User: The target is ribonuclease H from the Patescibacteria group, an enzyme that cuts the RNA strand of RNA–DNA hybrids. Where does this 64-residue minibinder sit on it?

Target: MKINQVLYVYTDGGARGNPGPAAIGVVISKAHNEQDGSIITRFGRRVGETTNNVAEYRAVIAALEFIATQKLPCQRINFFLDSQLVVSQLTGEFKIKQPHLRTLVDSVHALVRRLGTEVSFTHVSRSRNKHADELVNQALDDPDMTASA

Starting binder: MPKWSELTEDQQKFVRDIVDQAQEEVGPDAGPEEVYAAMFDPFDEGQKIKYRPEPDAYMAEMAQ

In silico complex, binder last:
Amino acid sequence: MKINQVLYVYTDGGARGNPGPAAIGVVISKAHNEQDGSIITRFGRRVGETTNNVAEYRAVIAALEFIATQKLPCQRINFFLDSQLVVSQLTGEFKIKQPHLRTLVDSVHALVRRLGTEVSFTHVSRSRNKHADELVNQALDDPDMTASA
Amino acid sequence: MPKWSELTEDQQKFVRDIVDQAQEEVGPDAGPEEVYAAMFDPFDEGQKIKYRPEPDAYMAEMAQ
Repeated sequence: MKINQVLYVYTDGGARGNPGPAAIGVVISKAHNEQDGSIITRFGRRVGETTNNVAEYRAVIAALEFIATQKLPCQRINFFLDSQLVVSQLTGEFKIKQPHLRTLVDSVHALVRRLGTEVSFTHVSRSRNKHADELVNQALDDPDMTASA
Repeated sequence: MPKWSELTEDQQKFVRDIVDQAQEEVGPDAGPEEVYAAMFDPFDEGQKIKYRPEPDAYMAEMAQ
């Protein structure tokens, strides 16, 4: 039982256009503040052409997949996103009309169930999500798209 | 109803994210009026949204 490890996950996703070139950014750490000594990993990558909202969901999925694949020990995962809409849709406070977004939400929930770990989603201001946002921008600004796949 | 300029950056992002989802629902070529009409579900009473942009202010913002 890994009862004392809490993961703090900051995610961001964005597109340049709706749809347009899109990327994700993920920071996973062992502490609420993203101090360097507490960071387990950070990564950003392009995710093709899509929308801001799809990219936001894909960032969450990528973080959950990383945690599952790397078998990171944790009793709880606390997500922080700067999208109030995505947070509200993941928590069930808001309806999801679009079938492809529903599919993404179902993927998140399936990953959470598979992990068997308690997961929360919290909205934070953009200024408190700068590291994830920077990873998105770096991935979008990289002229070598094949390196980001 | 607050004016667009009275919304915080977080509130403006929230509205833009709702617009993006509505645009996706009605198609990339749908005009601002169709997009605005499709936004109503996130603003339902049971969704506890405490602000809603004025239709005319939103339409002006989208026309840019």

Reply: Its first helix lies across the target's hydrophobic Leu85, Phe94 and Leu101, among polar target residues such as Asn53, Asp82 and Gln89. All structures and outcomes here are computed predictions, not measurements, and real binding may differ. Each mutant is compared with the template, the best design so far.

User: What does phenylalanine in place of the binder's Tyr51 do?

Reply: Tyr51, in the third helix, only grazes the target's Gln84. The mutation is predicted to leave binding about the same, so the template stays. The mutant's placement is uncertain, which obscures what removing the hydroxyl does.

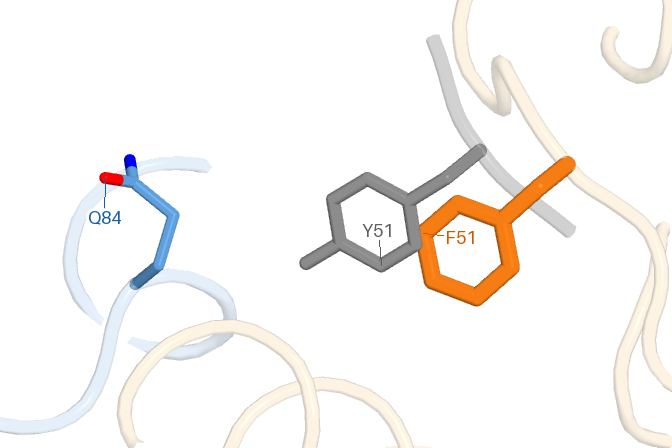
Phenylalanine in place of Tyr51 near Gln84, with the old side chain gray, the new one orange and target residues blue. Throughout, dashed lines are the polar contacts of just the one model drawn; only those that persist from model to model count as bonds in the text.

User: And glutamate in place of Lys50?

Reply: This neighbor has no consistent contact with the target. Reversing its charge makes little difference to predicted binding and is not kept. Again, the modelled arrangement is too doubtful to interpret.

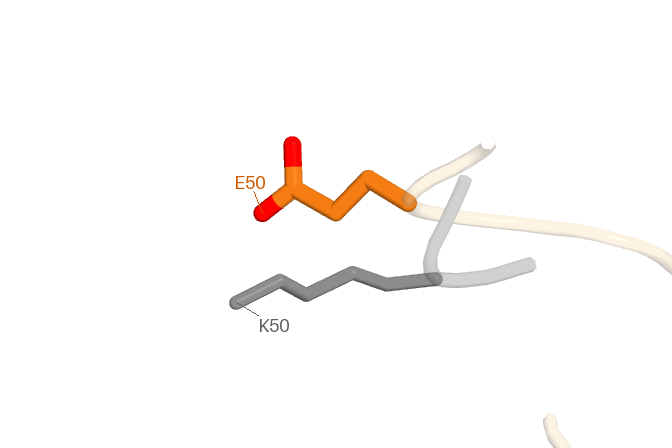
Glutamate in place of Lys50, with no target residue close enough to draw.

User: What about phenylalanine in place of Gln21?

Reply: Gln21, in the first helix, rests against the target's Asn53, Leu85 and Leu101, with a hydrogen bond to Gln89 and a backbone hydrogen bond to Gln98. Phenylalanine is predicted to diminish binding and is dropped. No reliable structure shows why, but a bulky ring cannot replace an amide's hydrogen bonding.

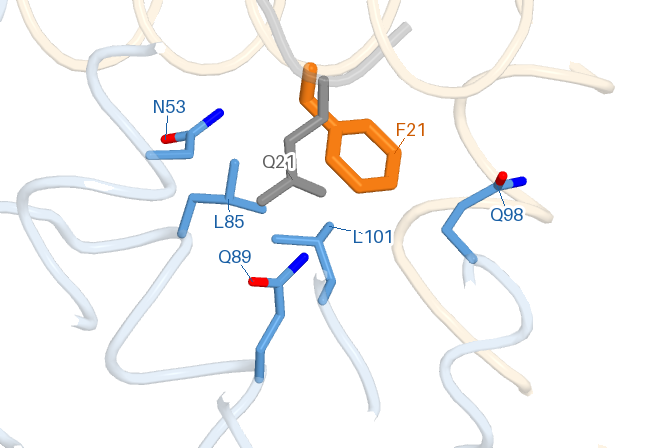
Phenylalanine in place of Gln21, among the target's Asn53, Leu85, Gln89, Gln98 and Leu101.

User: How does glutamine in place of Phe14 fare?

Reply: Phe14, also in the first helix, lies against the target's Gln84, Leu85 and Phe94. The prediction is diminished binding, so the template stands. The new contacts are uncertain, though a polar amide probably suits this largely greasy patch poorly.

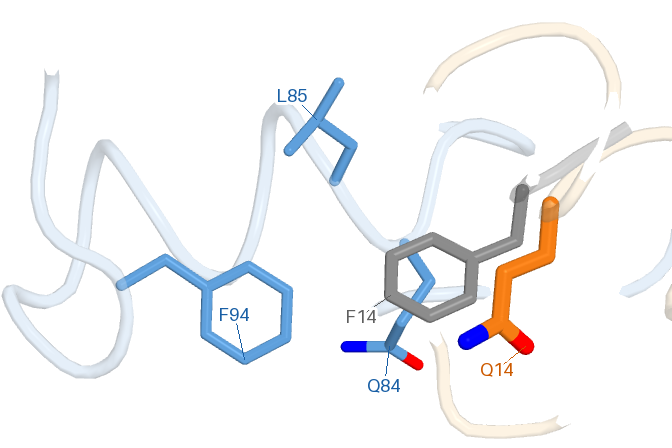
Glutamine in place of Phe14, beside the target's Gln84, Leu85 and Phe94.

User: What happens with glycine in place of Pro42?

Reply: Pro42 sits in a loop, without any lasting hold on the target. Glycine is predicted to boost binding, and this mutant becomes the template. Gly42 only brushes the target's Lys95, but the binder's Phe43 now meets the target's Phe94. Contacts shift along the first helix too, with Gln21 packing against the target's Gln98 instead of Asn53. Removing proline's rigid ring may let the loop settle against the target.

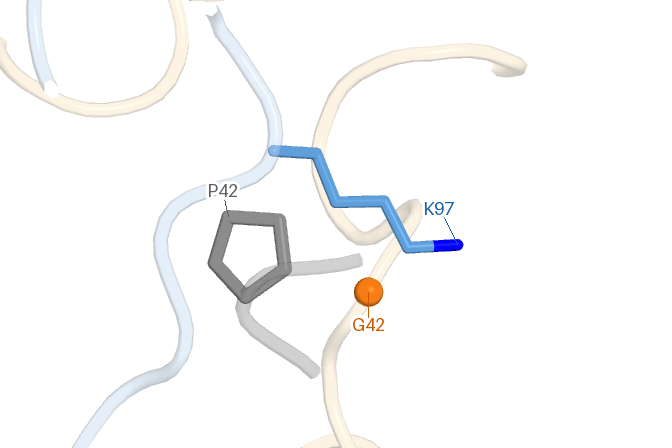
Glycine in place of Pro42 near the target's Lys97, with the old binder laid onto the new pose.

User: What about glutamate in place of Gln21?

Reply: Gln21 now touches the target's Leu85, Gln98 and Leu101 and hydrogen-bonds to Gln89. This mutation is predicted to diminish binding, so glutamine stays. Glutamate reaches the same partners, which suggests that the cost lies in partly burying a charge beside the leucines.

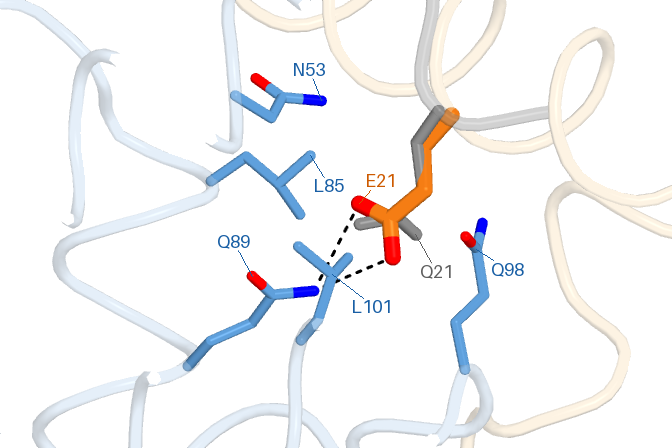
Glutamate in place of Gln21, among the target's Leu85, Gln89, Gln98 and Leu101.

User: And leucine in place of Phe14?

Reply: The ring still contacts the target's Gln84, Leu85 and Phe94. A boost in binding is predicted, and leucine joins Gly42 in the template. Leu14 keeps those partners, while new hydrogen bonds link the binder's Lys13 to the target's Asp82 backbone and the binder's Tyr51 to the target's Gln84. Given the glutamine result, this position seems to need a hydrophobic group, and one smaller than phenylalanine may fit better.

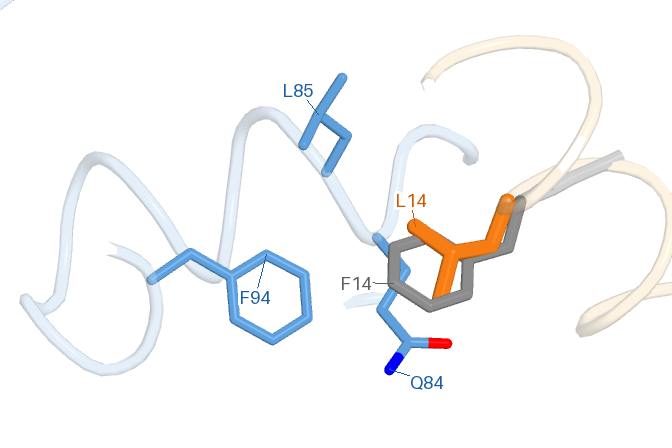
Leucine in place of Phe14, beside the target's Gln84, Leu85 and Phe94.

User: On this template, what does glutamate in place of Gln21 do?

Reply: Gln21 retains its target partners Leu85, Gln89, Gln98 and Leu101. Glutamate is again predicted to diminish binding and is discarded. This time it loses Leu85 and Gln89, the binder's Ile18 also leaves Leu85, and the binder's Lys13 loses its salt bridge to the target's Asp82. A negative charge here appears unwelcome in either template.

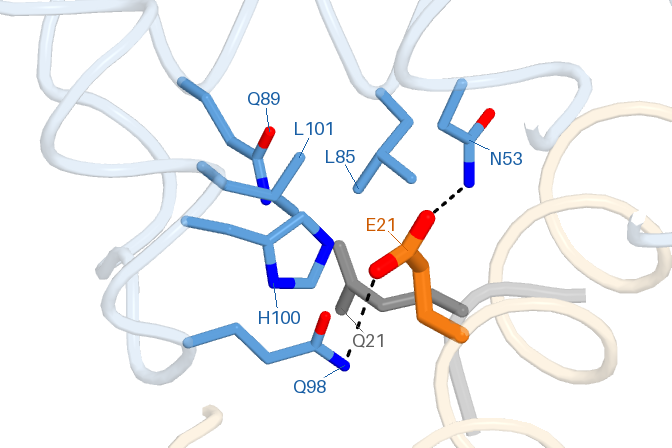
Glutamate in place of Gln21, near the target's Leu85, Gln89, Gln98, His100 and Leu101.

User: How about glutamate in place of Asp41?

Reply: Asp41, in the loop, leans on the target's Lys97. Predicted binding is essentially unchanged, and aspartate stays. Glutamate touches the same lysine with the same charge, so its extra length seems to offer little.

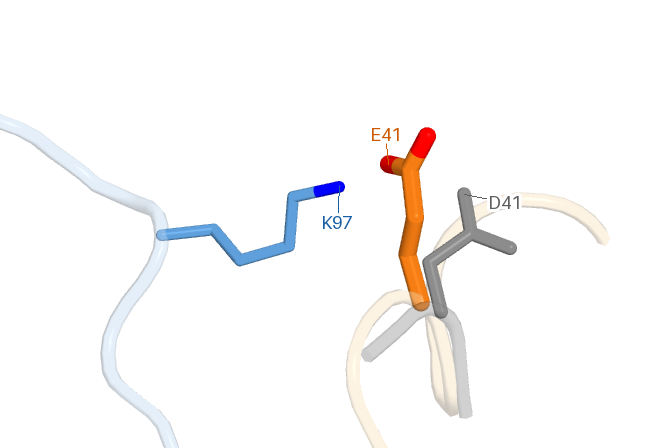
Glutamate in place of Asp41, beside the target's Lys97.

User: And asparagine in place of Gln21?

Reply: Glutamine spans the target's Leu85, Gln89, Gln98 and Leu101. Shortening it is predicted to diminish binding, so the template holds. Asn21 touches Gln98 and hydrogen-bonds to the target's Asn53, but misses Gln89 and the leucines. Together with the phenylalanine and glutamate mutants, this suggests that both reach and a neutral amide matter.

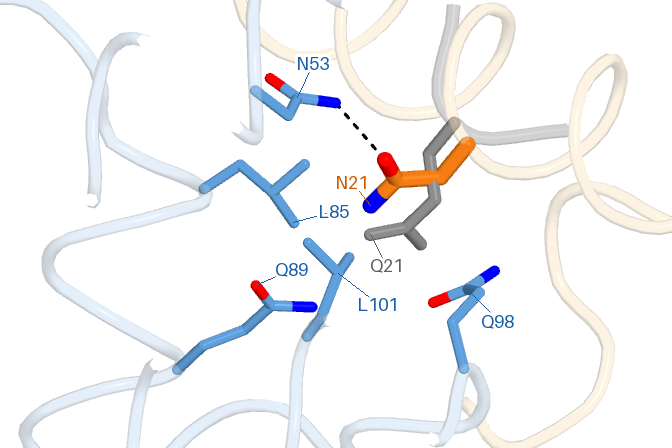
Asparagine in place of Gln21, among the target's Asn53, Leu85, Gln89, Gln98 and Leu101.

User: What does arginine in place of Asp17 do?

Reply: Asp17, in the first helix, touches the target's Leu85 and makes a backbone hydrogen bond to Asn53. Arginine is predicted to diminish binding and is not adopted. It preserves those contacts and adds a salt bridge to the target's Glu56, so the contacts do not explain the result.

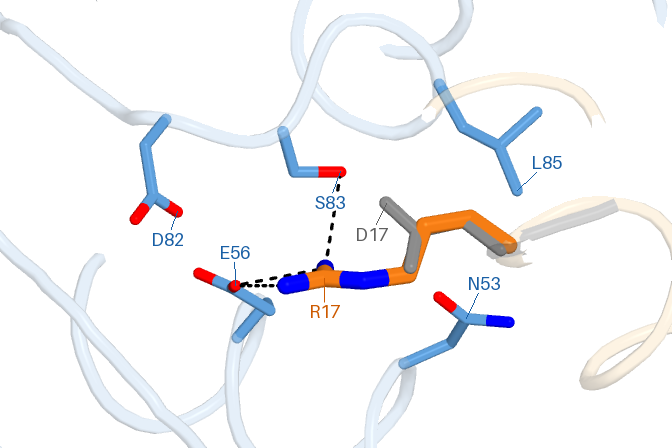
Arginine in place of Asp17, near the target's Asn53, Glu56, Asp82, Ser83 and Leu85.

User: What about alanine in place of Asp10?

Reply: Asp10, early in the first helix, sits against the target's His123 and Ser125. Binding is predicted to diminish, so aspartate remains. Alanine only skims His123, and the binder loses Lys13's salt bridge to the target's Asp82 and Tyr51's hydrogen bond to Gln84. Aspartate may help seat this end of the helix.

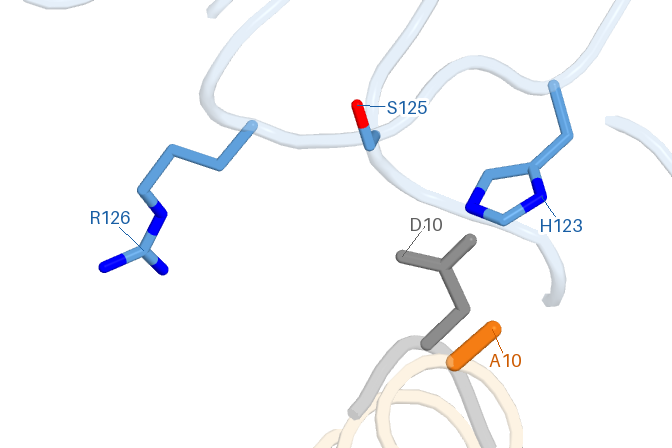
Alanine in place of Asp10, near the target's His123, Ser125 and Arg126.

User: And leucine in place of Pro55?

Reply: Pro55, in the third helix, has no regular partner on the target. Leucine is predicted to boost binding greatly and enters the template. Leu55 makes no consistent contact either, but the binder's Gly42 gains a backbone-to-backbone hydrogen bond with the target's Lys95. Some contacts disappear, including Leu14's with the target's Phe94 and Lys13's hydrogen bond to the Asp82 backbone. The effect is probably indirect: proline disrupts helical hydrogen bonding, so leucine may steady the helix and help position the loop.

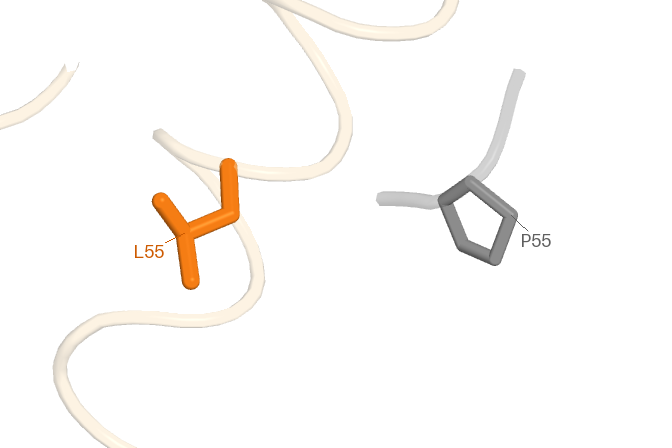
Leucine in place of Pro55, with the old binder laid onto the new pose and no target residue close enough to draw.

User: How does asparagine in place of Gln47 fare?

Reply: Gln47, in the third helix, touches the target's Phe94 and hydrogen-bonds to the Glu93 backbone. Binding is predicted to stay level, so glutamine is retained. Asparagine adds a hydrogen bond to Glu93 but leaves Phe94, and the binder's Asp20 loses its bonds to the target's Asn18 and Asn52. The gains and losses may cancel.

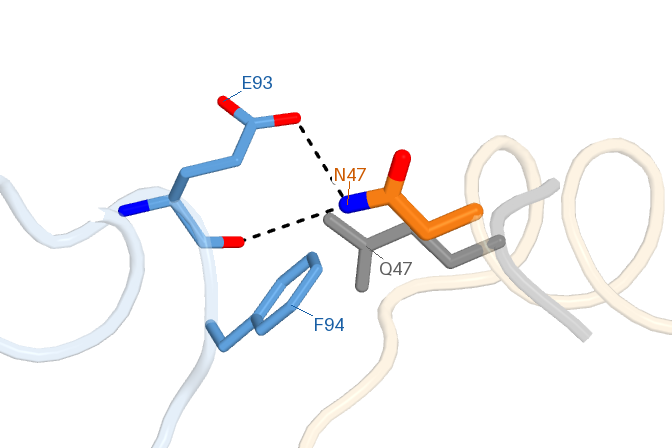
Asparagine in place of Gln47, beside the target's Glu93 and Phe94.

User: What about alanine in place of Lys13?

Reply: In this template, Lys13 reaches from the first helix to rest against the target's Asp82. Trimming it is predicted to diminish binding, and lysine stays. Alanine has no dependable contact, although the binder's Asp17 gains a hydrogen bond to the target's Ser83. A long, positive side chain probably suits this acidic spot.

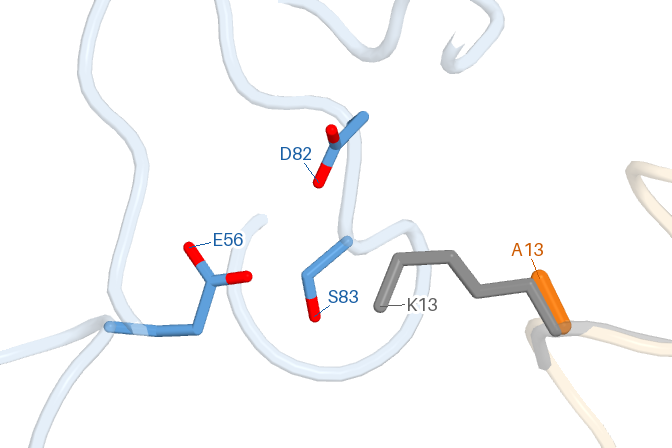
Alanine in place of Lys13, near the target's Glu56, Asp82 and Ser83.

User: And serine in place of Asp17?

Reply: Asp17 still meets the target's Leu85 and has its backbone hydrogen bond to Asn53. No clear change in binding is predicted, so the template stands. Serine maintains these contacts. Considering arginine as well, small size may matter more here than negative charge.

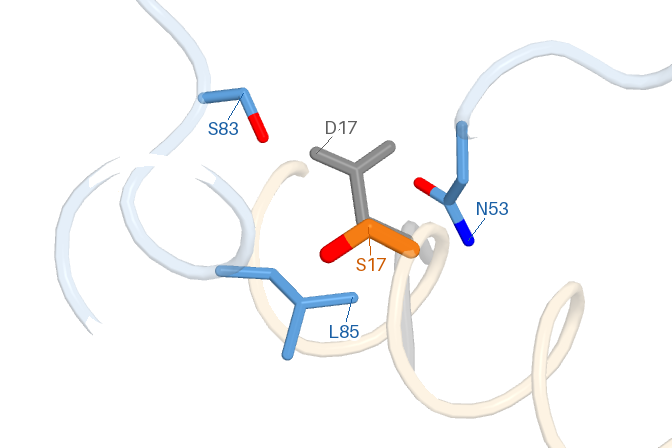
Serine in place of Asp17, near the target's Asn53, Ser83 and Leu85.

User: What does tyrosine in place of Phe43 do?

Reply: Phe43, in the loop, nestles against the target's Phe94. Tyrosine is predicted to diminish binding sharply and is rejected. Its ring still meets Phe94, but the binder loses Gly42's hydrogen bond to the target's Lys95 and Asp20's to Asn52. The added hydroxyl may be hard to accommodate, shifting the loop and the wider interface.

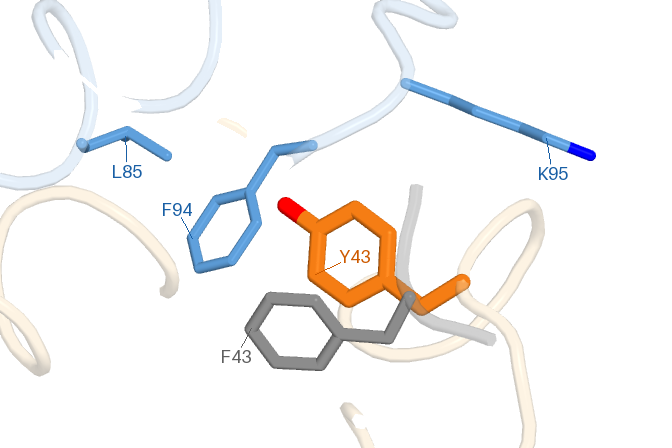
Tyrosine in place of Phe43, near the target's Leu85, Phe94 and Lys95.

User: And leucine in place of Phe43?

Reply: The original contact is again with the target's Phe94. Predicted binding hardly moves, and phenylalanine stays. Leucine also reaches Phe94, suggesting that this position needs a nonpolar group, not necessarily a ring.

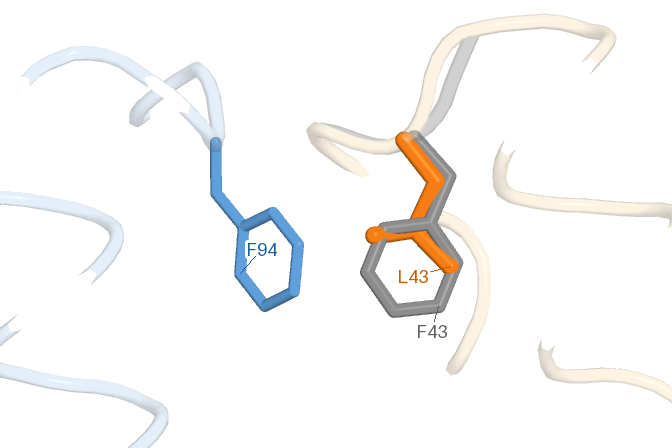
Leucine in place of Phe43, beside the target's Phe94.

User: Which design comes out best overall?

Reply: It carries leucine in place of Phe14, glycine in place of Pro42 and leucine in place of Pro55. Together these are predicted to boost binding greatly over the start, with a confidently modelled interface.

Final binder: MPKWSELTEDQQKLVRDIVDQAQEEVGPDAGPEEVYAAMFDGFDEGQKIKYRPELDAYMAEMAQ

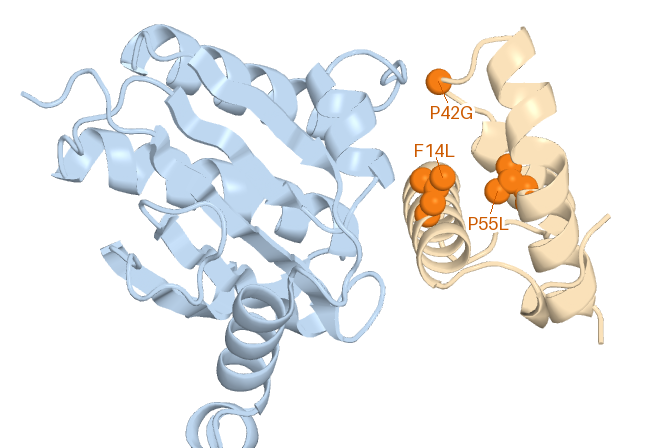
The whole final complex, with the target pale blue, the binder pale orange and side chains that differ from the start as orange spheres.

User: So what does this target want from a binder?

Reply: The predictions favor a helix that covers the target's Leu85 with hydrophobic side chains, Leu14 and Ile18, and offers the long, neutral amide of Gln21 to the target's Gln89. Along that helix, they favor aspartate at 10 by the target's His123, lysine at 13 by its Asp82, and a small residue at 17. The binder's Asp20, Glu24 and Glu25 add hydrogen bonds, though they, like Ile18, are untested by mutation.

In the binder's loop, the predictions favor glycine at 42, whose backbone pairs with the target's Lys95, and phenylalanine or leucine at 43 against the target's Phe94. Away from the interface, they prefer helix-friendly leucine at 55. They argue against proline at 42 or 55, alanine at 10 or 13, glutamine at 14, arginine at 17, an acidic, shorter or aromatic residue at 21, and especially tyrosine at 43.